# Nanobody replacements against an Fe2OG dioxygenase domain-containing protein

Target, an Fe2OG dioxygenase domain-containing protein: MMNKLHSGITSYIEHFNFPWFSQWSGYTNIRFNRYSKGQEMGAHCDHIHSMFDGERKGIPILSLLGALNDDYEGGEFIMFDDYEVKLNTGDLILWPSNFLYRHEVKPVTKGERYTYVSWVW

Starting nanobody, numbered sequentially along its chain: QVQLQESGGGSVQAGGSLRLSCVASGSDFSRLNFDWYRQAPGKQRELVAGINSNGGTIYGDFVKGRFTISRDNAKNTVYLQMDSLKPEDTAVYYCAALDLFFGGIFTLYWGHGTQVTVSS

The predicted pose of the binder on its target:
């Protein structure tokens, strides 16, 4: 999991070739999320002033979410109140960790939703 | 949501050629960027070639002019023409699509991979 996540992040950065994005310190320990029927996550942004992972303290720059399954109903990942990002098993999405990128997970209505999350700093 | 299906893999003798295809559906193909990656057993996944929505291309150093990435927007397909194949090119080849929108959101979609085996 961790090696694949690192390779994915590196591939994203190299693919976009941001000249100003030449320095990043790593990513947080992976957090696994499980949403059962009726569970949701209300609209929010990842504007975190400080994050501590037990060893390092910093301000994250990118948020990362990976889909571990897609055999559920509901649980839609929505950006900006109205844009659904649909991911198949194994796909991932990155977005800036600031107040401009609000997102939510609608209630799961059938099955269970499994994801993993991490933050890049 | 983007779905990717690779095809064209198989076995070939050293010096031979293969053409991989990746058909994409579920989004506006013309705005997506595409990469081919490969992964041999016990090795990290590495970039083979990439093509952006404007047709610009990049290649991994090991390609040395042997492979050519292209896209056909009318057929929603990305191709990897692989010539002068070597046993070292044996790997699973993955198509990847990248959808950049709203100036900062990146969604990476992976195909299932297609096996390429090059015999000496």
């Amino acid at each position: 999991m961790m090696n694949k996540l690192h390779s994915g992040i590196t591939s994203y950065i190299e693919h976009f070739n941001f000249p100003w994005f030449s320095q990043w310190s790593g990513y947080t320990n992976i957090r696994f999320n499980r949403y059962s029927k009726g569970q949701e996550m209300g609209a929010h942004c990842d504007h975190i002033h400080s994050m501590f992972d037990g060893e390092r303290k910093g301000i994250p720059i990118l948020s990362l979410l990976g889909a571990l399954n897609d055999d559920y109903e509901g649980g839609e990942f929505i950006m900006f109140d109205d844009y659904e990002v649909k991911l198949n098993t194994g796909d991932l999405i990155l977005w800036p960790s600031n107040f401009l990128y609000r997102h939510e997970v609608k209630p799961v209505t059938k099955g269970e939703r499994y994801t993993y999350v991490s933050w890049v700093w | 949501q983007v779905q990717l299906q690779e095809s064209g893999g198989g076995s070939v003798q050293a010096g031979g050629s293969l053409r991989l295809s990746c058909v994409a559906s579920g989004s506006d193909f013309s705005r997506l960027n595409f990469d081919w990656y490969r992964q041999a057993p016990g090795k990290q996944r590495e970039l083979v070639a990439g093509i952006n929505s404007n047709g610009g291309t990049i290649y991994g150093d090991f390609v040395k002019g042997r492979f050519t990435i292209s896209r056909d927007n009318a057929k929603n397909t990305v191709y990897l023409q692989m010539d002068s194949l070597k046993p070292e090119d044996t790997a699973v080849y993955y198509c990847a699509a990248l959808d950049l929108f709203f100036g900062g959101i990146f969604t990476l979609y992976w195909g299932h991979g297609t096996q390429v085996t090059v015999s000496s």

All structures and outcomes here come from computed predictions, not binding measurements.

## F106→T and L108→S

What happens when two hydrophobic residues in the binder's CDR3 loop become small and polar?

Result: The pair is expected to hurt. Neither the starting nanobody nor the mutant can be placed reliably on the target, so contacts cannot explain why. The start remains the working design.

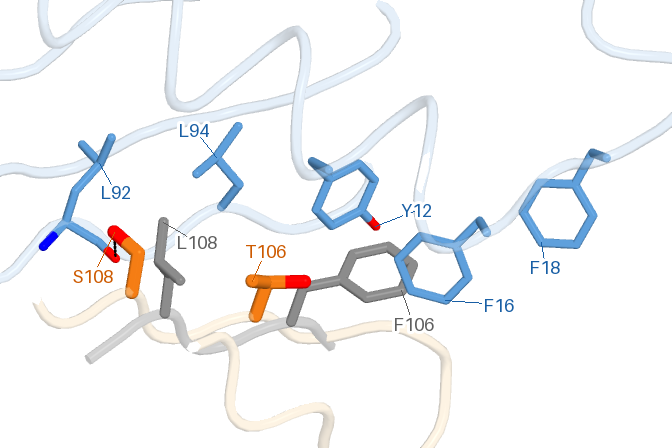
F106→T and L108→S near target Y12, F16, L92 and L94, with old side chains gray, new ones orange and target residues blue. Only one of the repeated predictions is pictured each time, with dashes for its possible hydrogen bonds; the description keeps to bonds found in a majority of the models.

## N33→E and F101→L

How does an acid in CDR1 fare alongside a smaller hydrophobic residue in CDR3?

Result: Predicted binding is about the same. There is still no dependable binding position to interpret, and neither replacement is kept.

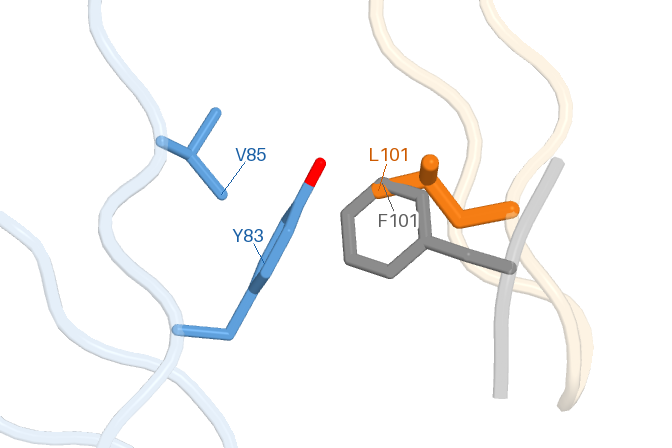
F101→L near target Y83 and V85.

## N52→R and T107→V

What if CDR2 gains an arginine and CDR3 trades a hydroxyl for a methyl?

Result: This mutant is expected to be a stronger binder and becomes the working design. A defined interface appears, with binder R52 hydrogen-bonding to the backbone of target E14 and binder V107 resting against target V85 and I93. Arginine's reach and valine's nonpolar surface may both contribute.

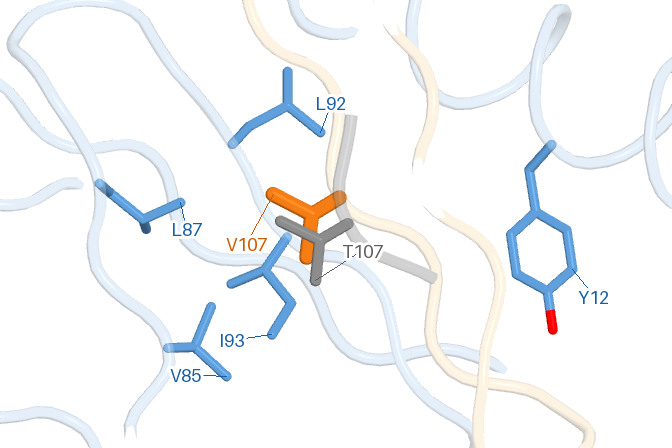
T107→V near target V85, L87 and I93.

## L100→T

Does a smaller, polar side chain at this CDR3 position matter?

Result: Little change in binding is expected, and leucine stays. Both residues lie against target H15 and F16, suggesting that this contact does not need leucine's full bulk.

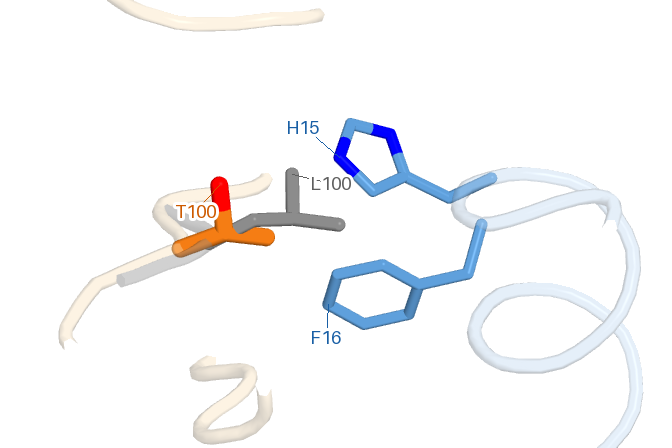
L100→T beside target H15 and F16.

## F106→L

What does exchanging this CDR3 ring for a branched hydrocarbon do?

Result: It is expected to help greatly, and L106 joins the working design. Leucine keeps phenylalanine's packing against target S11 and Y12 and its backbone hydrogen bond with target L94, but gives up packing against F16 and L94.

In the binder's framework, Y37 gains hydrogen bonds to target S7 and S11, and R45 meets target N3, while V2 and W110 lose bonds to target N88 and D91. The smaller side chain may let the framework settle against the target's helical surface.

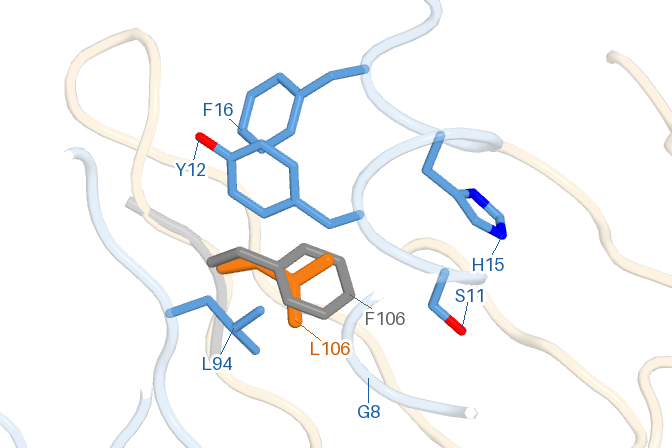
F106→L among target S11, Y12, F16 and L94.

## G103→F and L108→M

What follows from adding a ring and a flexible methionine to CDR3?

Result: No real difference in binding is expected, so neither is adopted. Binder G103 only grazes the target, and F103 makes a backbone hydrogen bond to target Y101 as binder F102 loses one. M108 preserves the backbone pairing with target L92 and adds packing there and at target S7. Extra contacts need not improve a design.

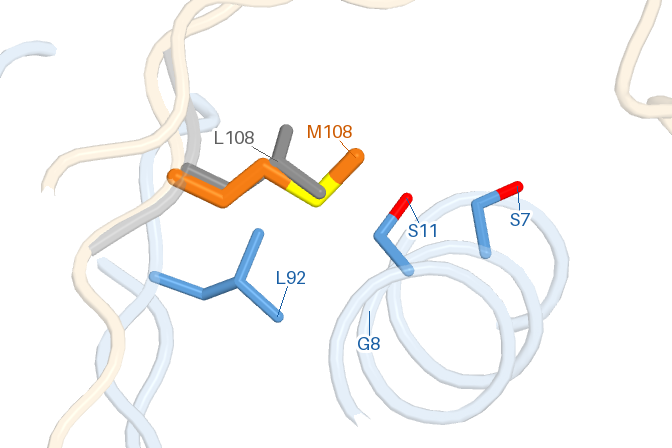
L108→M near target S7 and L92.

## N33→Y and G104→L

How do larger side chains fare at these CDR1 and CDR3 sites?

Result: A much weaker binder is expected, and both are discarded. Y33 still touches target H15 but lacks asparagine's hydrogen bond to it. L104 retains glycine's backbone bond to target Y12 and adds packing against target F16, F18 and P96. Binder D35 and L98 lose packing against the helix, so added bulk may disturb the fit.

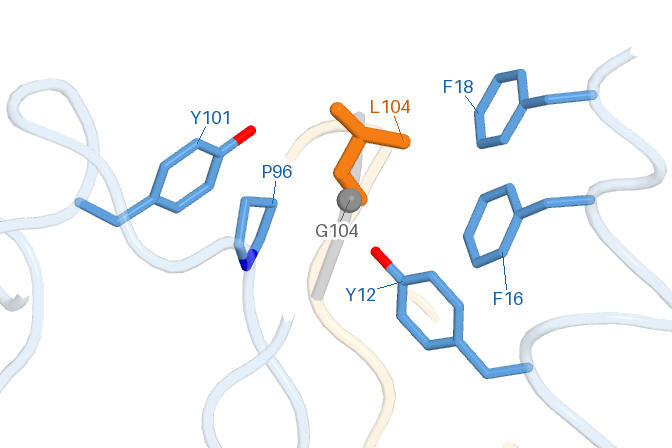
G104→L among target Y12, F16, F18 and P96.

## L100→Y and I105→W

What if two branched CDR3 residues become aromatic?

Result: Together they are expected to hurt badly, leaving the working design unchanged. Y100 keeps contact with target F16 but loses H15. W105 still meets target M79, F80 and Y101, exchanging I93 for Y83, V85 and W95. Binder L47, I58 and F102 each lose a contact, perhaps because the rings crowd the interface.

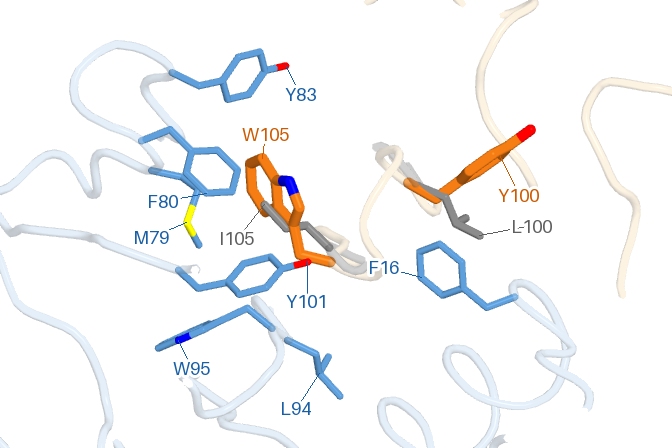
L100→Y and I105→W near target F16, M79, F80 and W95.

## Y109→S

What comes of shrinking this CDR3 tyrosine to serine?

Result: The mutant is expected to bind far more weakly, so tyrosine stays. Y109 lies against target D91, whereas serine finds no lasting partner. The nanobody shifts, and its N33 and D35 lose contacts with target H15. The ring plausibly helps hold the overall orientation.

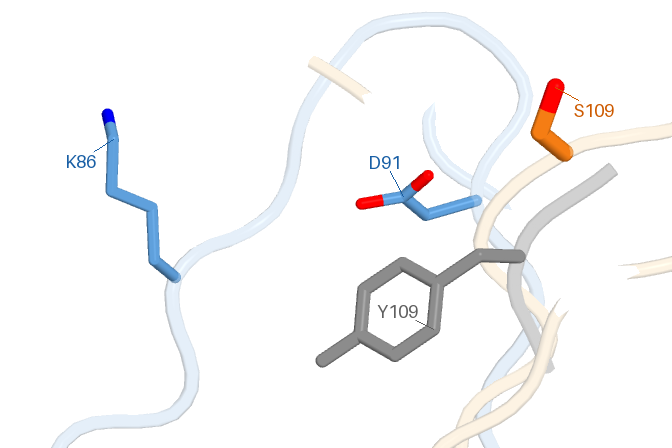
Y109→S beside target K86 and D91.

## L106→P

How does proline compare with leucine here in CDR3?

Result: Proline is expected to hurt severely and is dropped. L106 touches target S11 and Y12 and pairs with the backbone of target L94, but the mutant has no reliable placement. Proline lacks an amide hydrogen and constrains the chain, which probably disrupts that pairing.

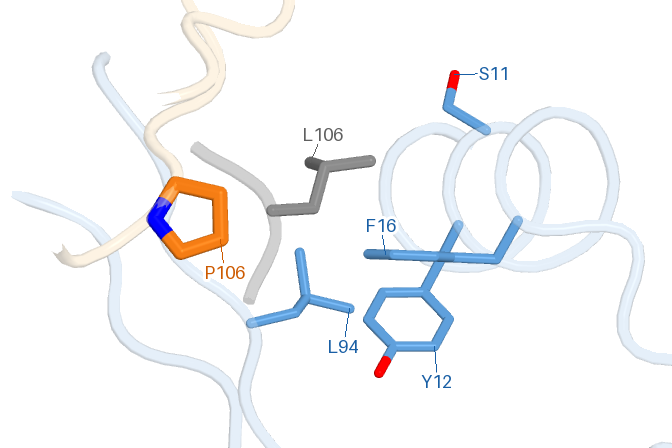
L106→P laid onto the earlier design's pose, near target S11, Y12 and L94.

## L98→Q and F102→V

What happens when CDR3 gains an amide and loses a ring?

Result: Much weaker binding is expected, and neither is retained. In the working design, L98 contacts target S11 and H15, while F102 contacts target F80 and Y83 and bonds through its backbone to target Y101. The mutant cannot be positioned with confidence. Lost hydrophobic packing is a possible cause, though neither replacement is tested alone.

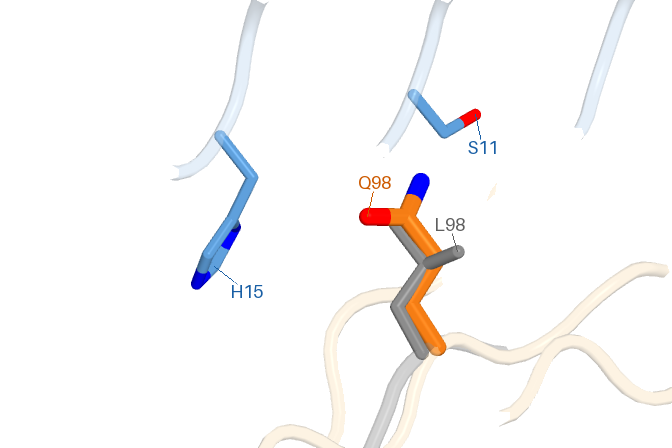
L98→Q near target S11 and H15.

## I105→M and V107→F

What about reshaping two hydrophobic CDR3 side chains?

Result: This mutant is expected to be a weaker binder and is set aside. M105 keeps target M79 and F80 but trades I93 and Y101 for W95. F107 reaches beyond target I93 to Y83 and V85. Binder F102 loses its packing against target F80 and Y83, possibly displaced by its reshaped neighbours.

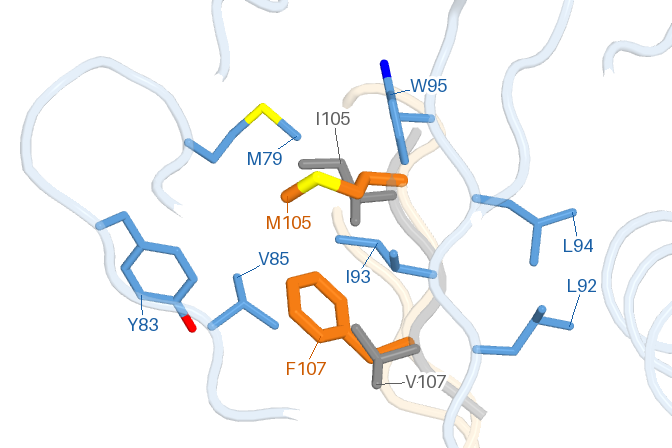
I105→M and V107→F among target M79, Y83, V85 and I93.

## N54→D and F101→L

How does an aspartate in CDR2 combine with leucine in CDR3?

Result: The pair is expected to help, and both enter the working design. Neither residue at binder position 54 contacts the target consistently, and L101 touches target Y83 as phenylalanine does. The contacts leave the gain unexplained.

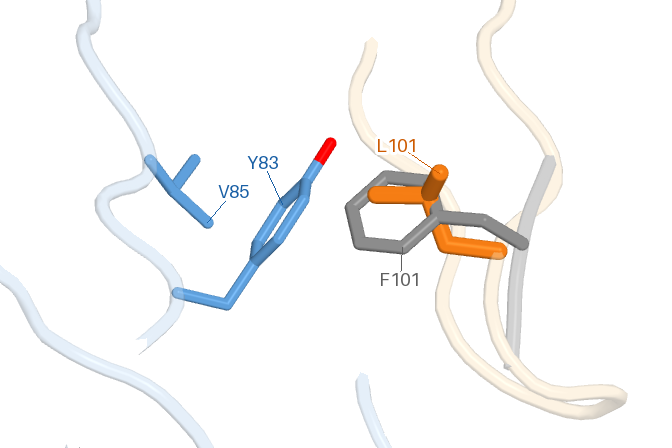
F101→L beside target Y83 and V85.

## R52→K and F102→S

What if CDR2 takes a different base and CDR3 swaps a ring for serine?

Result: Expected binding is largely unchanged, and neither is carried forward. K52 loses arginine's bond to the target E14 backbone and only brushes the surface. S102 loses phenylalanine's contacts, although binder G103 takes over the bond to target Y101, which may partly compensate.

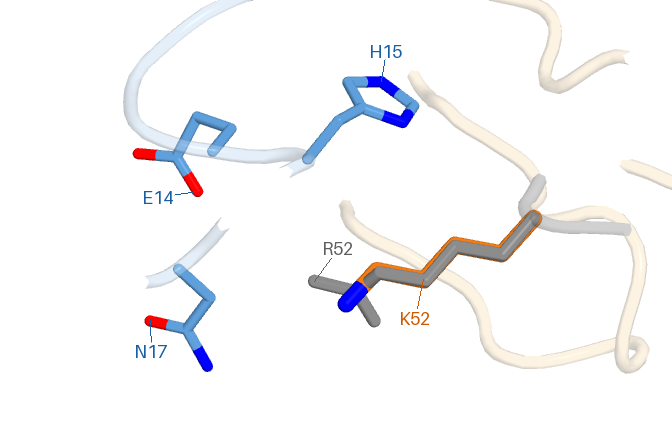
R52→K near target E14, H15 and N17.

## I58→K and L100→I

What do a new CDR2 charge and altered CDR3 branching bring?

Result: They are expected to hurt and are not kept. K58 forms a salt bridge with target E14 in place of isoleucine's packing against E14 and H15, while I100 preserves leucine's contacts. Binder D35 loses its hydrogen bonds to target S11 and H15, and binder R45 approaches the like-charged target K4. These costs may outweigh the bridge.

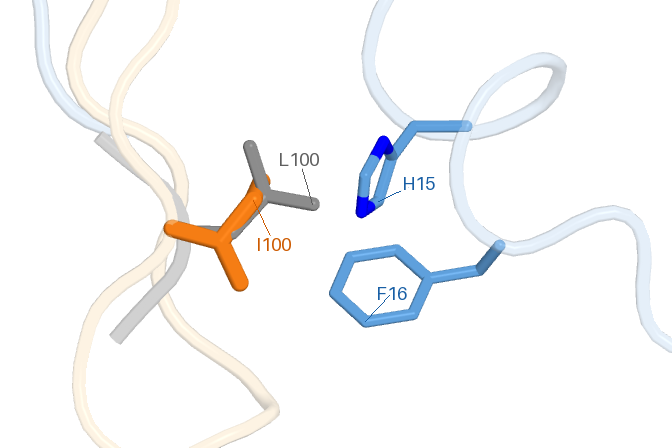
L100→I beside target H15 and F16.

## D35→N and Y109→H

What happens with a neutral amide in CDR1 and histidine in CDR3?

Result: A weaker binder is expected, so the working design stands. N35 keeps aspartate's bonds to target S11 and H15, and H109 adds a hydrogen bond to the packing against target D91. Binder I58, L101 and V107 each lose a contact, which may account for the decline.

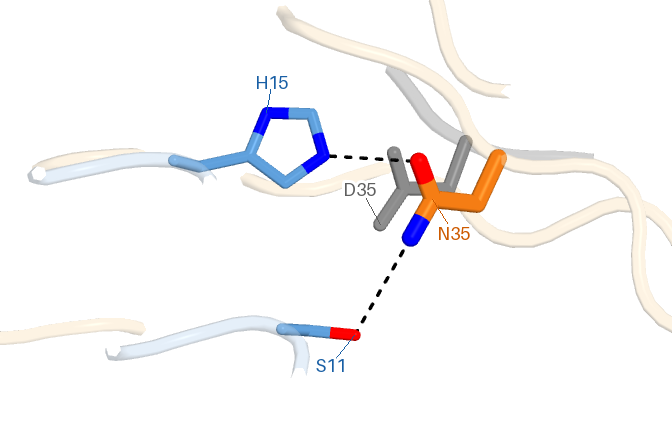
D35→N beside target S11 and H15.

## What does this target want from a binder?

The best design carries N52→R, N54→D, F101→L, F106→L and T107→V, and is expected to be a far stronger binder than the start: QVQLQESGGGSVQAGGSLRLSCVASGSDFSRLNFDWYRQAPGKQRELVAGIRSDGGTIYGDFVKGRFTISRDNAKNTVYLQMDSLKPEDTAVYYCAALDLLFGGILVLYWGHGTQVTVSS

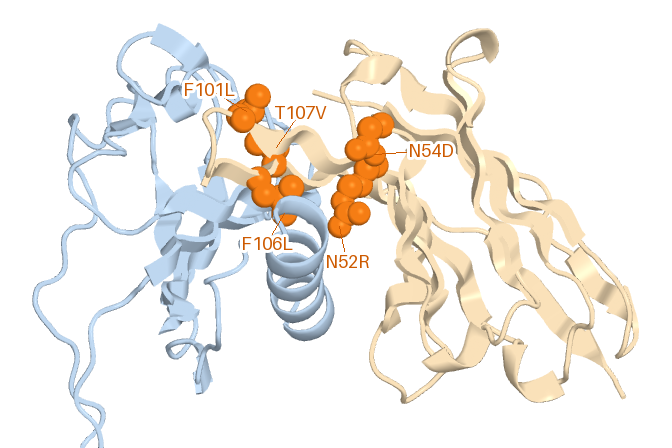
The final complex, with the target pale blue, the binder pale orange and side chains that differ from the start as orange spheres.

The predictions favor a CDR3 whose backbone at 106 and 108 pairs with target L94 and L92. The clearest side-chain evidence supports leucine at binder position 106 and tyrosine at 109. Paired replacements also suggest medium-sized hydrophobic residues at 105 and 107, facing target M79, F80, V85 and I93.

Along the target helix, the favored design offers hydrogen-bonding groups from N33, D35, Y37 and R52, with nonpolar support from I58 and L98. Binder position 100 tolerates threonine, and R52 and F102 can change together at little predicted cost.

The predictions argue against proline at 106, serine at 109 and, less specifically, the bulkier pairs tried at 33 and 104, 100 and 105, or 105 and 107. Each of those pairs gains local contacts while losing others across the interface.